The target is the small subunit of bacterial acetolactate synthase.

Target sequence: MRHVLVALVQDEPGMLARMGNLFARRGYNVESFTAGASELPGVTRITIVVEGSSTALDQIAKQFRKLVGSVKVADVTADTNQLAHEMLLVKVGVSAKTRQEVVNLADLFKARIVDVSTTTLMLEATGEPDKLDKLLDVLRPFGIKEQARTGAVFMSRGPKVLNQRQIVASDRKYLAE

Starting binder: QFNISVKFPKGVNEEANEMLSNLLNTAAAYRALGSRRRRRRLIRRAVRRFRRLGRRIRRRLRQ

Folding the sequences together gives this model.
């Protein structure tokens, strides 16, 4: 079973090193690690996908929460109202006899055909990690010539936001009264 | 500011964790250095480490 952690952390070299040390000489079943800019200046959004039991994710979450620059750490595995998306580019071998079958598979998985040659099709697909795994599995008999795949990003649907957290220590108006 | 996006195959947990650790620590050191020369040396060392880990992963996946 896949487990998903999303974290917001301050973007500084000391923070990166501390995160790196969490994984040193470990055997967590990490399927993907994605980090990039968030909508908050100086804050990085991280998505970690771990397979297996929840124990490894709980350990990682606990360590992330101990980081001084940690803004938010959420185990979002149980969020059923969410998107976890990866992007895949895959180049598949085809012949005149097999091309239509690959086109039909692309349609079934809602993949886009982004390039055509006499001997290859290139597909672009986005979606849940399991969907992309299944797509690659059904394409494998035709010959996968080349593939490139991102790690996952995760976001809840609807108006809920993860990064609602503010640095609100200055909202002391109520305390000063 | 930096971007990282990695997807790991199954069955290489130890190598994946070490690769992730090396990646994060290299990024940290790179951002701390102010010199193009020092950054180039750092990257060359990091590339050698990643190549060794990549060879280990390929051997594990062949088995």
């Amino acid at each position: 079973m896949r487990h998903v952690l999303v974290a917001l952390v301050q973007d500084e070299p000391g923070m990166l090193a501390r995160m790196g040390n969490l994984f040193a000489r470990r055997g967590y079943n990490v399927e993907s690690f994605t980090a990039g800019a968030s909508e908050l200046p100086g804050v990085t959004r991280i998505t970690i996908v771990v397979e297996g039991s929840s124990t490894a994710l709980d350990q990682i979450a606990k360590q992330f929460r101990k980081l001084v620059g940690s803004v938010k750490v959420a185990d979002v595995t149980a969020d059923t109202n969410q998107l976890a998306h990866e992007m895949l580019l895959v180049k598949v071998g085809v012949s005149a006899k097999t091309r239509q079958e690959v086109v039909n598979l692309a349609d079934l998985f809602k993949a886009r055909i982004v390039d055509v040659s006499t001997t290859t099709l290139m597909l672009e697909a986005t979606g849940e990690p399991d969907k992309l795994d299944k797509l690659l599995d059904v394409l494998r008999p035709f010959g996968i010539k080349e593939q490139a795949r991102t790690g996952a990003v995760f976001m809840s649907r609807g108006p809920k936001v993860l990064n609602q957290r503010q640095i609100v220590a200055s909202d002391r108006k109520y305390l000063a009264e | 500011q930096f971007n990282i996006s990695v997807k790991f195959p199954k069955g290489v947990n130890e190598e994946a964790n070490e690769m992730l650790s090396n990646l994060l620590n290299t990024a940290a050191a790179y951002r701390a250095l102010g010199s193009r020369r020092r950054r180039r040396r750092l990257i060359r060392r990091a590339v050698r480490r990643f190549r060794r880990l990549g060879r280990r992963i390929r051997r594990r996946l062949r088995q």

All structures and binding effects described here are computed predictions, not laboratory measurements.

## Round 1

The starting binder, the first template, receives Lys7→Ala, Phe8→Tyr, Asn17→His and Ser21→Val. Lys7 forms a salt bridge with target Glu86, Phe8 packs against target Val30, and Asn17 and Ser21 hydrogen-bond to the target backbone at Tyr28 and Gly20. Predicted affinity is much lower, and no reliable pose emerges. Lost polar contacts may be responsible.

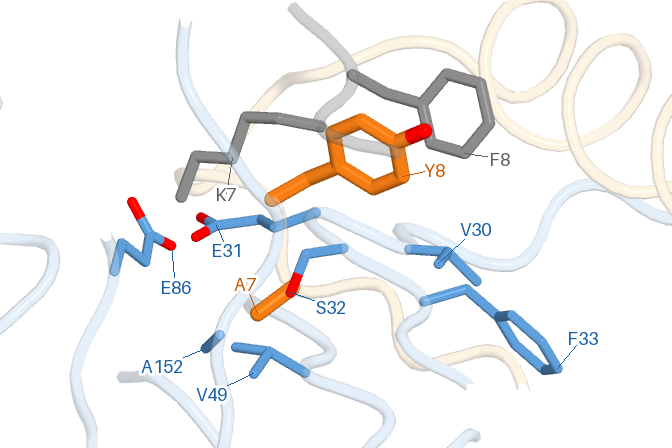
Lys7→Ala and Phe8→Tyr, overlaid on the template pose near target Val30, Glu31 and Glu86, with old side chains gray, new ones orange and target residues blue. In every panel, a dashed line is a polar contact in that particular model; the description keeps to bonds found in a majority of the models.

## Round 2

Asn13→Leu and Ala28→Val alter the binder's first helix, where Asn13 lies against target Gly27, Tyr28 and Asn29, and Ala28 against target Leu16 and Ala17. The pair is predicted to impair binding severely, leaving the placement uncertain. Leucine may suit the partly polar loop poorly, or valine may crowd the target helix.

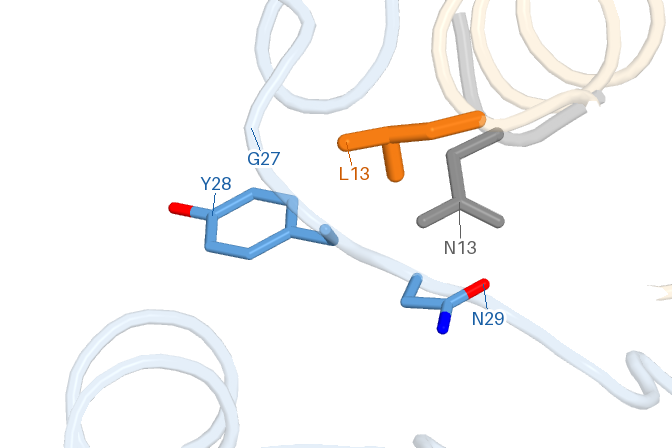
Asn13→Leu beside target Gly27, Tyr28 and Asn29.

## Round 3

The swaps are Gln1→Glu, Lys7→Ser, Phe8→Thr and Leu20→Ile. The original residues touch target Ala37, Glu86, Val30 and the Phe23/Phe33 pair, respectively. Predicted affinity is lower, without a dependable pose. Serine cannot keep the salt bridge and threonine offers less packing surface, either of which could contribute.

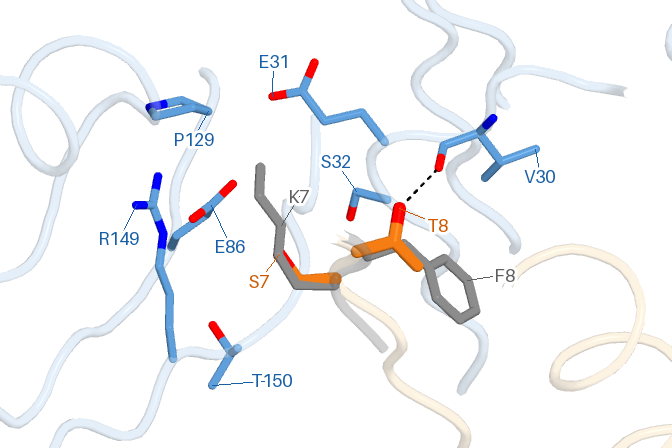
Lys7→Ser and Phe8→Thr near target Val30, Glu31 and Glu86.

## Round 4

This round combines Val6→Thr, Lys7→Met and Lys10→Arg. Val6 packs against target Phe33, while Lys7 and Lys10 pair with target Glu86 and Glu51. Predicted affinity falls sharply, and the complex is poorly defined. Methionine has roughly lysine's length without its charge, and threonine brings a hydroxyl to a hydrophobic contact; both are plausible costs.

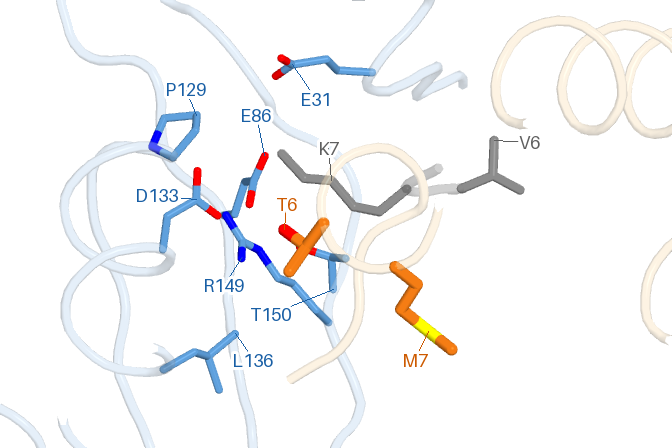
Lys7→Met and Val6→Thr, overlaid on the template pose near target Glu31, Glu86 and Arg149.

## Round 5

Gln1→Lys accompanies Ser21→Phe, Leu24→Tyr and Arg31→Tyr. Gln1 touches target Ala37, Ser21 and Leu24 both meet target Gly20 and Phe23, and Arg31 pairs with target Asp11. The set is predicted to impair binding greatly and yields no trustworthy pose. Aromatic rings may not fit where the two helices approach closely.

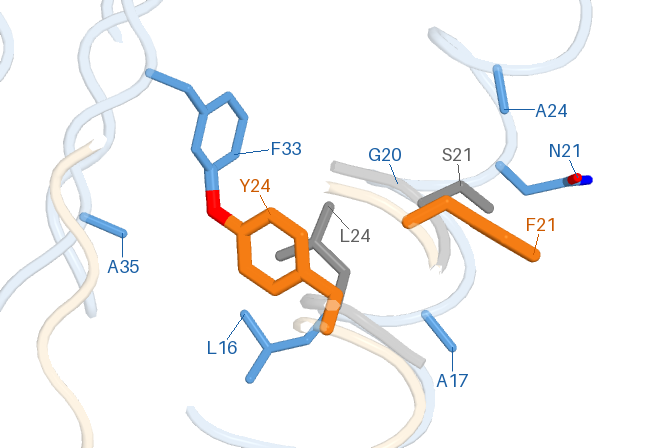
Leu24→Tyr and Ser21→Phe near target Gly20, Ala24 and Phe33.

## Round 6

Leu20→Ile and Asn25→His both lie on the first helix. Leu20 packs against target Phe23 and Phe33, whereas Asn25 only grazes target Ala17, Gly20 and Asn21. Together they are predicted to improve binding greatly, and the variant becomes the template.

Ile20 keeps both aromatic contacts and adds target Val30, which binder Phe8 releases. His25 packs against target Ala17 and Gly20 and hydrogen-bonds to both the backbone and side chain of target Asn21. Its ring probably spans a gap that asparagine leaves open, although neither swap is tested alone.

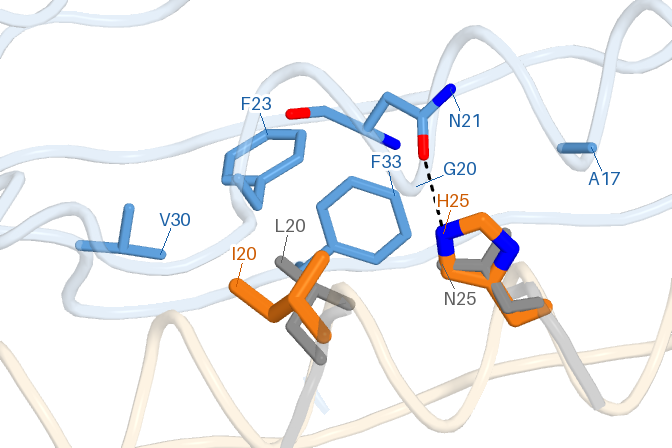
Leu20→Ile and Asn25→His with target Ala17, Gly20, Asn21, Phe23, Val30 and Phe33.

## Round 7

The new template receives Gln1→Asn, Ala16→Phe and Ser21→Thr. Gln1 now hydrogen-bonds to target Asp11, Ala16 brushes target Val30, and Ser21 bonds to the backbone of target Gly20. Predicted affinity is far lower, with no settled pose. Added bulk at binder position 16 or 21 may hold the helix away.

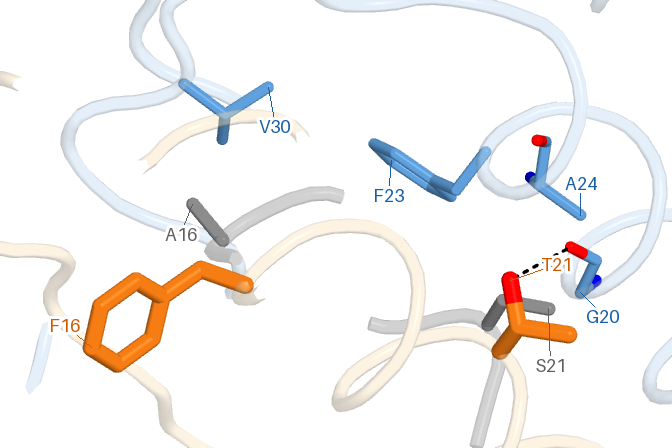
Ser21→Thr and Ala16→Phe near target Gly20, Phe23, Ala24 and Val30.

## Round 8

Phe2→Ile, Leu24→Lys and Arg31→Leu come together. Phe2 contacts target Leu16 and Ala35, among others; Leu24 rests on target Met19, Gly20, Phe23 and Phe33; and Arg31 pairs with target Asp11. A large drop in affinity is predicted, and docking becomes unreliable. Placing a charge in the hydrophobic patch while removing a salt bridge is a likely explanation.

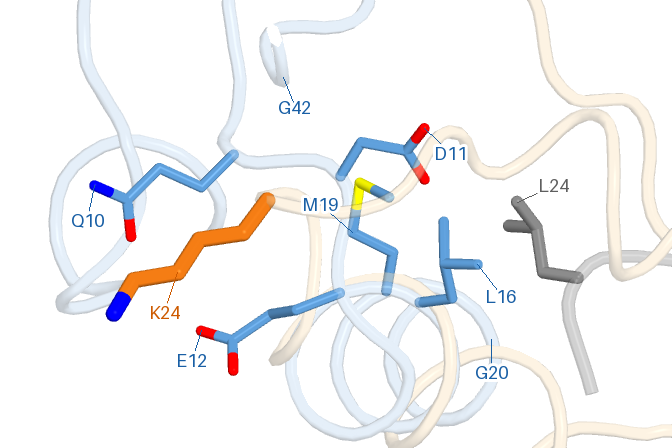
Leu24→Lys, overlaid on the template pose near target Leu16, Met19 and Gly20.

## Round 9

The swaps are Val6→Leu and Asn13→Asp. Val6 meets target Phe33 through both backbone and side chain, and Asn13 hydrogen-bonds to the backbone of target Gly27. Predicted affinity is essentially unchanged, so the template stays. Leu6 retains the backbone bond but not the packing, while Asp13 retains its packing on target Gly27, Tyr28 and Asn29 but not the hydrogen bond. These lost contacts appear dispensable.

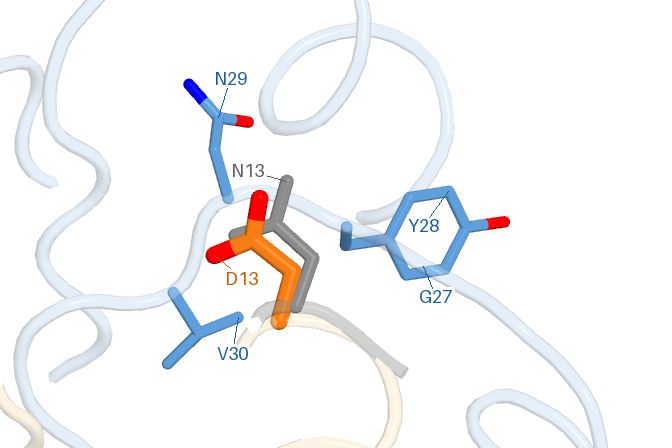
Asn13→Asp beside target Gly27, Tyr28, Asn29 and Val30.

## Round 10

Gln1→Arg, Phe8→Arg and Ser21→Leu replace residues that hydrogen-bond to target Asp11, Glu31 and Gly20, respectively, Phe8 doing so through its backbone. The combination is predicted to impair binding strongly, and its position is unresolved. Leucine lacks serine's hydroxyl and needs more room, which may matter against the target helix.

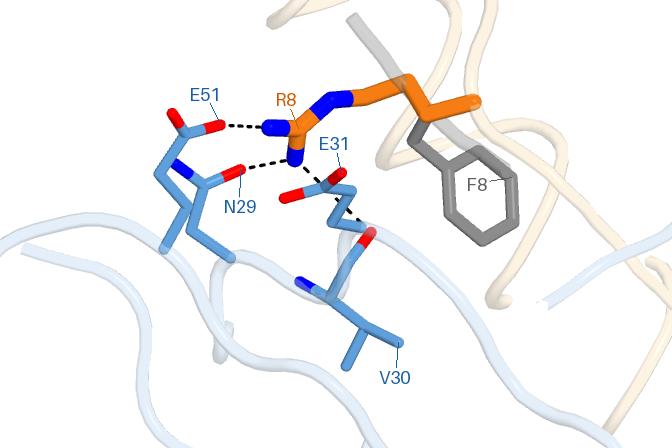
Phe8→Arg near target Asn29, Val30, Glu31 and Glu51.

## Round 11

This variant carries Val6→Pro, Lys7→Leu, Ile20→Leu and Ser21→Leu. Val6 pairs with the backbone of target Phe33, Lys7 bridges target Glu31 and Glu86, and Ile20 and Ser21 both touch target Phe23. Predicted affinity is much lower, and no convincing complex forms. Proline has no amide hydrogen and probably disrupts the strand pairing, while Leu7 forfeits both salt bridges.

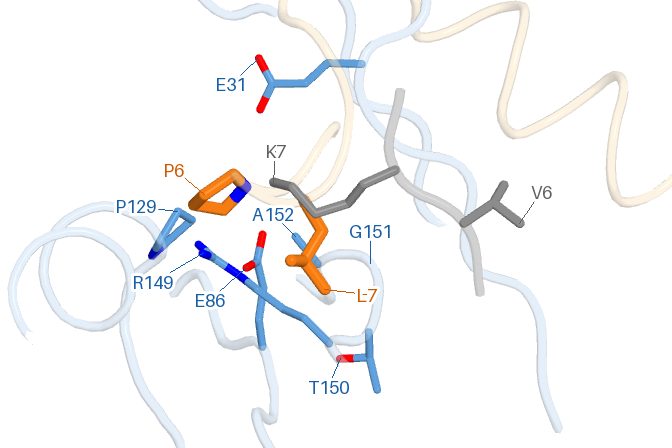
Lys7→Leu and Val6→Pro, overlaid on the template pose near target Glu31, Glu86 and Arg149.

## Round 12

The swaps are Ser5→His, Ala16→Glu, Arg31→Met and Ala32→Lys. Ser5 bonds to the backbone of target Gly151, Ala16 skims target Val30, Arg31 pairs with target Asp11, and Ala32 touches target Pro13. They are predicted to impair binding severely, with the pose in doubt. Losing the Asp11 salt bridge, or putting an acid beside Val30, could account for this.

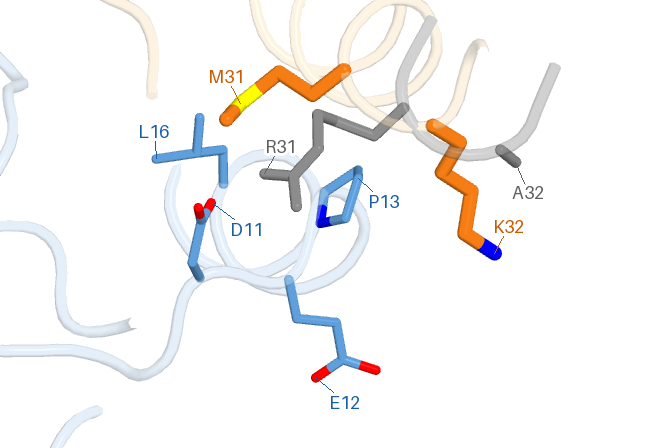
Arg31→Met and Ala32→Lys near target Asp11, Glu12 and Pro13.

## Round 13

Ile4→Phe, Val6→Phe and Phe8→Ser remodel the binder strand, and Ser21→Asp alters the helix. Ile4 and Val6 pack against target Phe33, while Phe8 and Ser21 bond to the target backbone at Glu31 and Gly20. Predicted affinity drops steeply, without a credible pose. Two new rings may overfill the space around target Phe33.

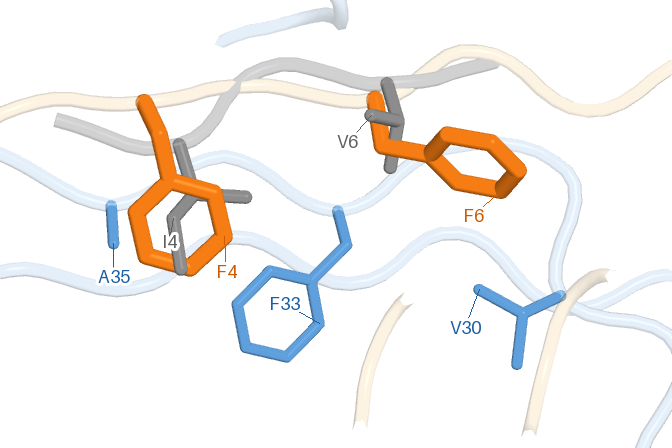
Val6→Phe and Ile4→Phe near target Val30, Phe33 and Ala35.

## Round 14

Val6→Ala, Asn17→Pro and Leu24→Asp are combined. Val6 and Leu24 both contact target Phe33, and Asn17 bonds to the backbone of target Tyr28. Predicted affinity is far lower, and the binding mode is unclear. Proline may distort the binder helix, and aspartate is costly to bury among hydrophobic groups.

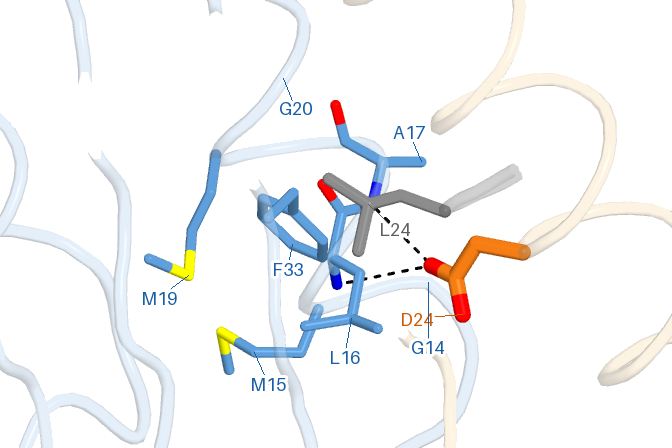
Leu24→Asp near target Leu16, Met19, Gly20 and Phe33.

## Round 15

The template receives Asn13→Asp, Arg31→Lys, Ala32→Arg and Ile57→Met. Asn13 bonds to target Gly27, Arg31 engages target Asp11 and Pro13, and Ala32 touches target Pro13. Ile57, on the second helix, has no persistent target contact. The set is predicted to improve binding, and all four swaps carry forward.

Lys31 preserves the salt bridge, Asp13 and Arg32 pack against the same partners as before, and Met57 makes no lasting contact. Positions 13 and 31 each lose a hydrogen bond to the target backbone, so the contacts do not explain the gain.

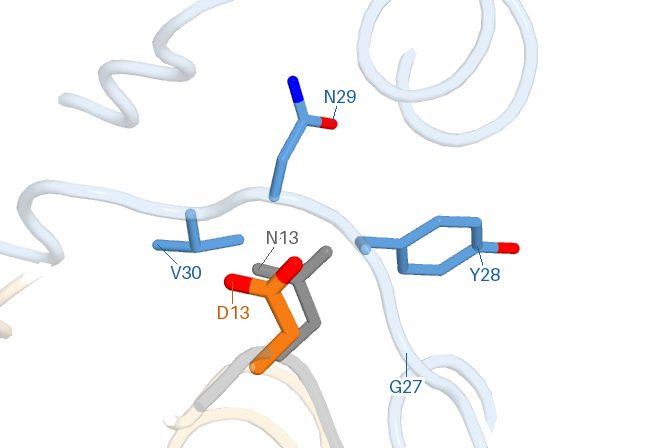
Asn13→Asp next to target Gly27, Tyr28, Asn29 and Val30.

## Round 16

Lys7→Phe, Asp13→Ser, Ile20→Glu and Arg32→Glu are applied to the updated template. Lys7 bridges target Glu31 and Glu86, Asp13 lines the target loop at Gly27, Ile20 packs against target Phe23, Val30 and Phe33, and Arg32 touches target Pro13. Predicted affinity is much lower, and no firm placement results. Lost salt bridges and an acid in the hydrophobic patch are likely contributors.

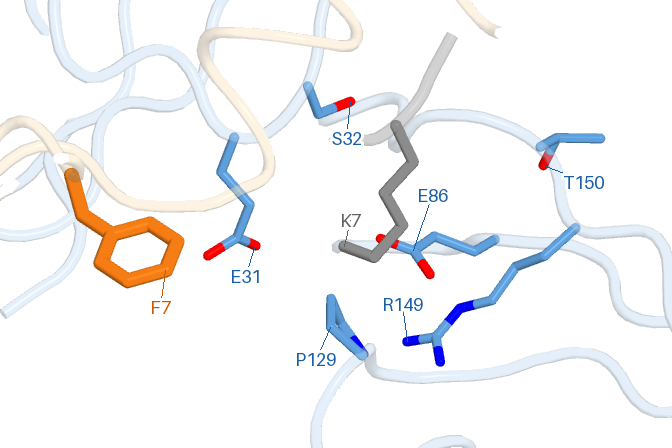
Lys7→Phe, overlaid on the template pose near target Glu31, Glu86 and Arg149.

## Round 17

The swaps are Ile4→Tyr, Val6→His, Asp13→Met and Leu24→Met. Ile4, Val6 and Leu24 all touch target Phe33, while Asp13 lies against target Gly27, Tyr28 and Asn29. The variant is predicted to impair binding greatly and cannot be placed reliably. Rings with polar groups may fit poorly in the aliphatic cluster around target Phe33.

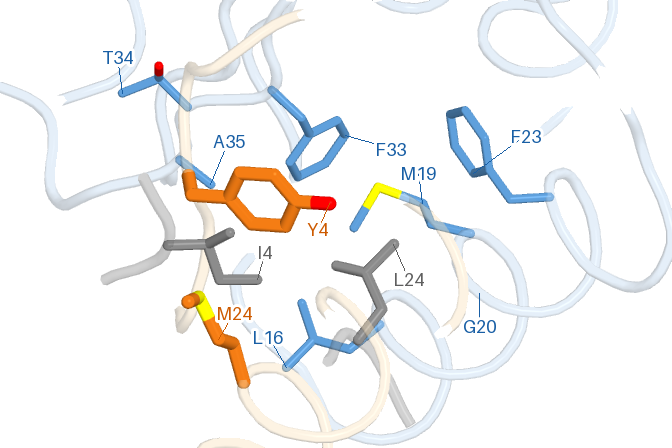
Leu24→Met and Ile4→Tyr, overlaid on the template pose near target Met19, Phe23, Phe33 and Ala35.

## Round 18

Val6→Leu is combined with Asn22→Leu and Phe50→Val. Val6 packs against and backbone-pairs with target Phe33; the other two residues have no consistent target contact. Predicted affinity is higher, and all three swaps are kept.

Leu6 keeps the backbone pairing and gains a backbone hydrogen bond to target Ser32, but does not pack against target Phe33. Binder Phe8 regains target Val30, while binder Leu24 loses target Phe23. Because Val6→Leu appears in the neutral pair of round 9, the noncontacting swaps may contribute, perhaps through the binder's own fold.

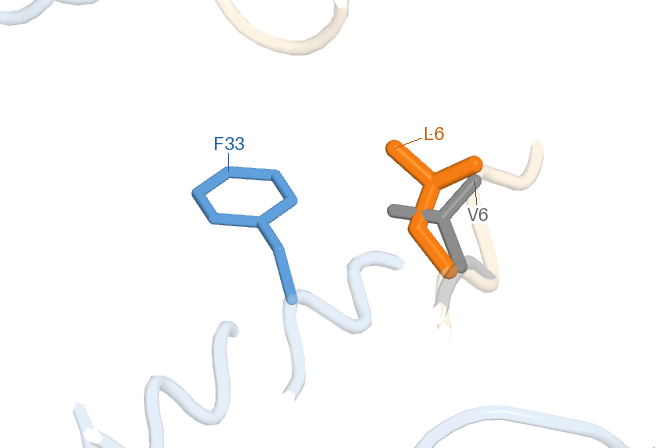
Val6→Leu beside target Phe33.

## What the predictions favor

The best design combines the swaps of rounds 6, 15 and 18. It has a confidently modelled interface and much higher predicted affinity than the starting binder.

Final binder: QFNISLKFPKGVDEEANEMISLLLHTAAAYKRLGSRRRRRRLIRRAVRRVRRLGRRMRRRLRQ

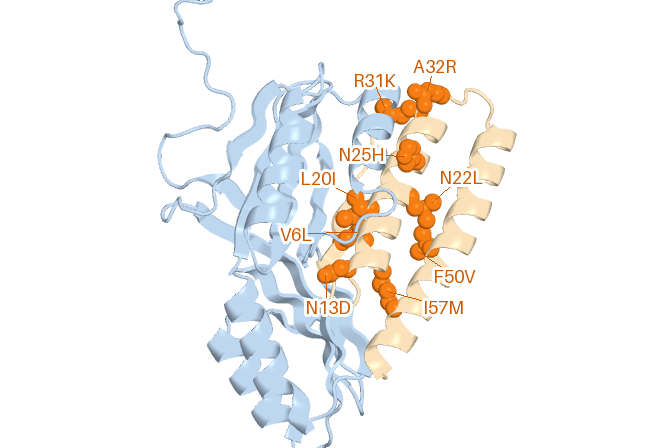
The final complex, with the target pale blue, the binder pale orange and side chains that differ from the start as orange spheres.

The predictions favor a binder strand whose positions 4, 6 and 8 pair with the backbone of target Ala35, Phe33 and Glu31, alongside a helix covering the hydrophobic patch at target Phe23, Val30 and Phe33. Aliphatic side chains suit this core: Ile4, Val6 or Leu6, Ile20 and Leu24, with Phe8 at its edge.

Around the core, the favored binder has Lys7 facing target Glu31 and Glu86, lysine or arginine at 31 facing target Asp11, and His25 reaching target Asn21. Compact polar residues suit the remaining contacts: asparagine or aspartate at 13, Asn17 and Ser21.

Because every round changes several residues, the cautions are inferences from combinations. The predictions argue against charges or new rings in the core, proline in the strand or contact helix, anything bulkier than serine at 21, and loss of the positive charge at 7 or 31.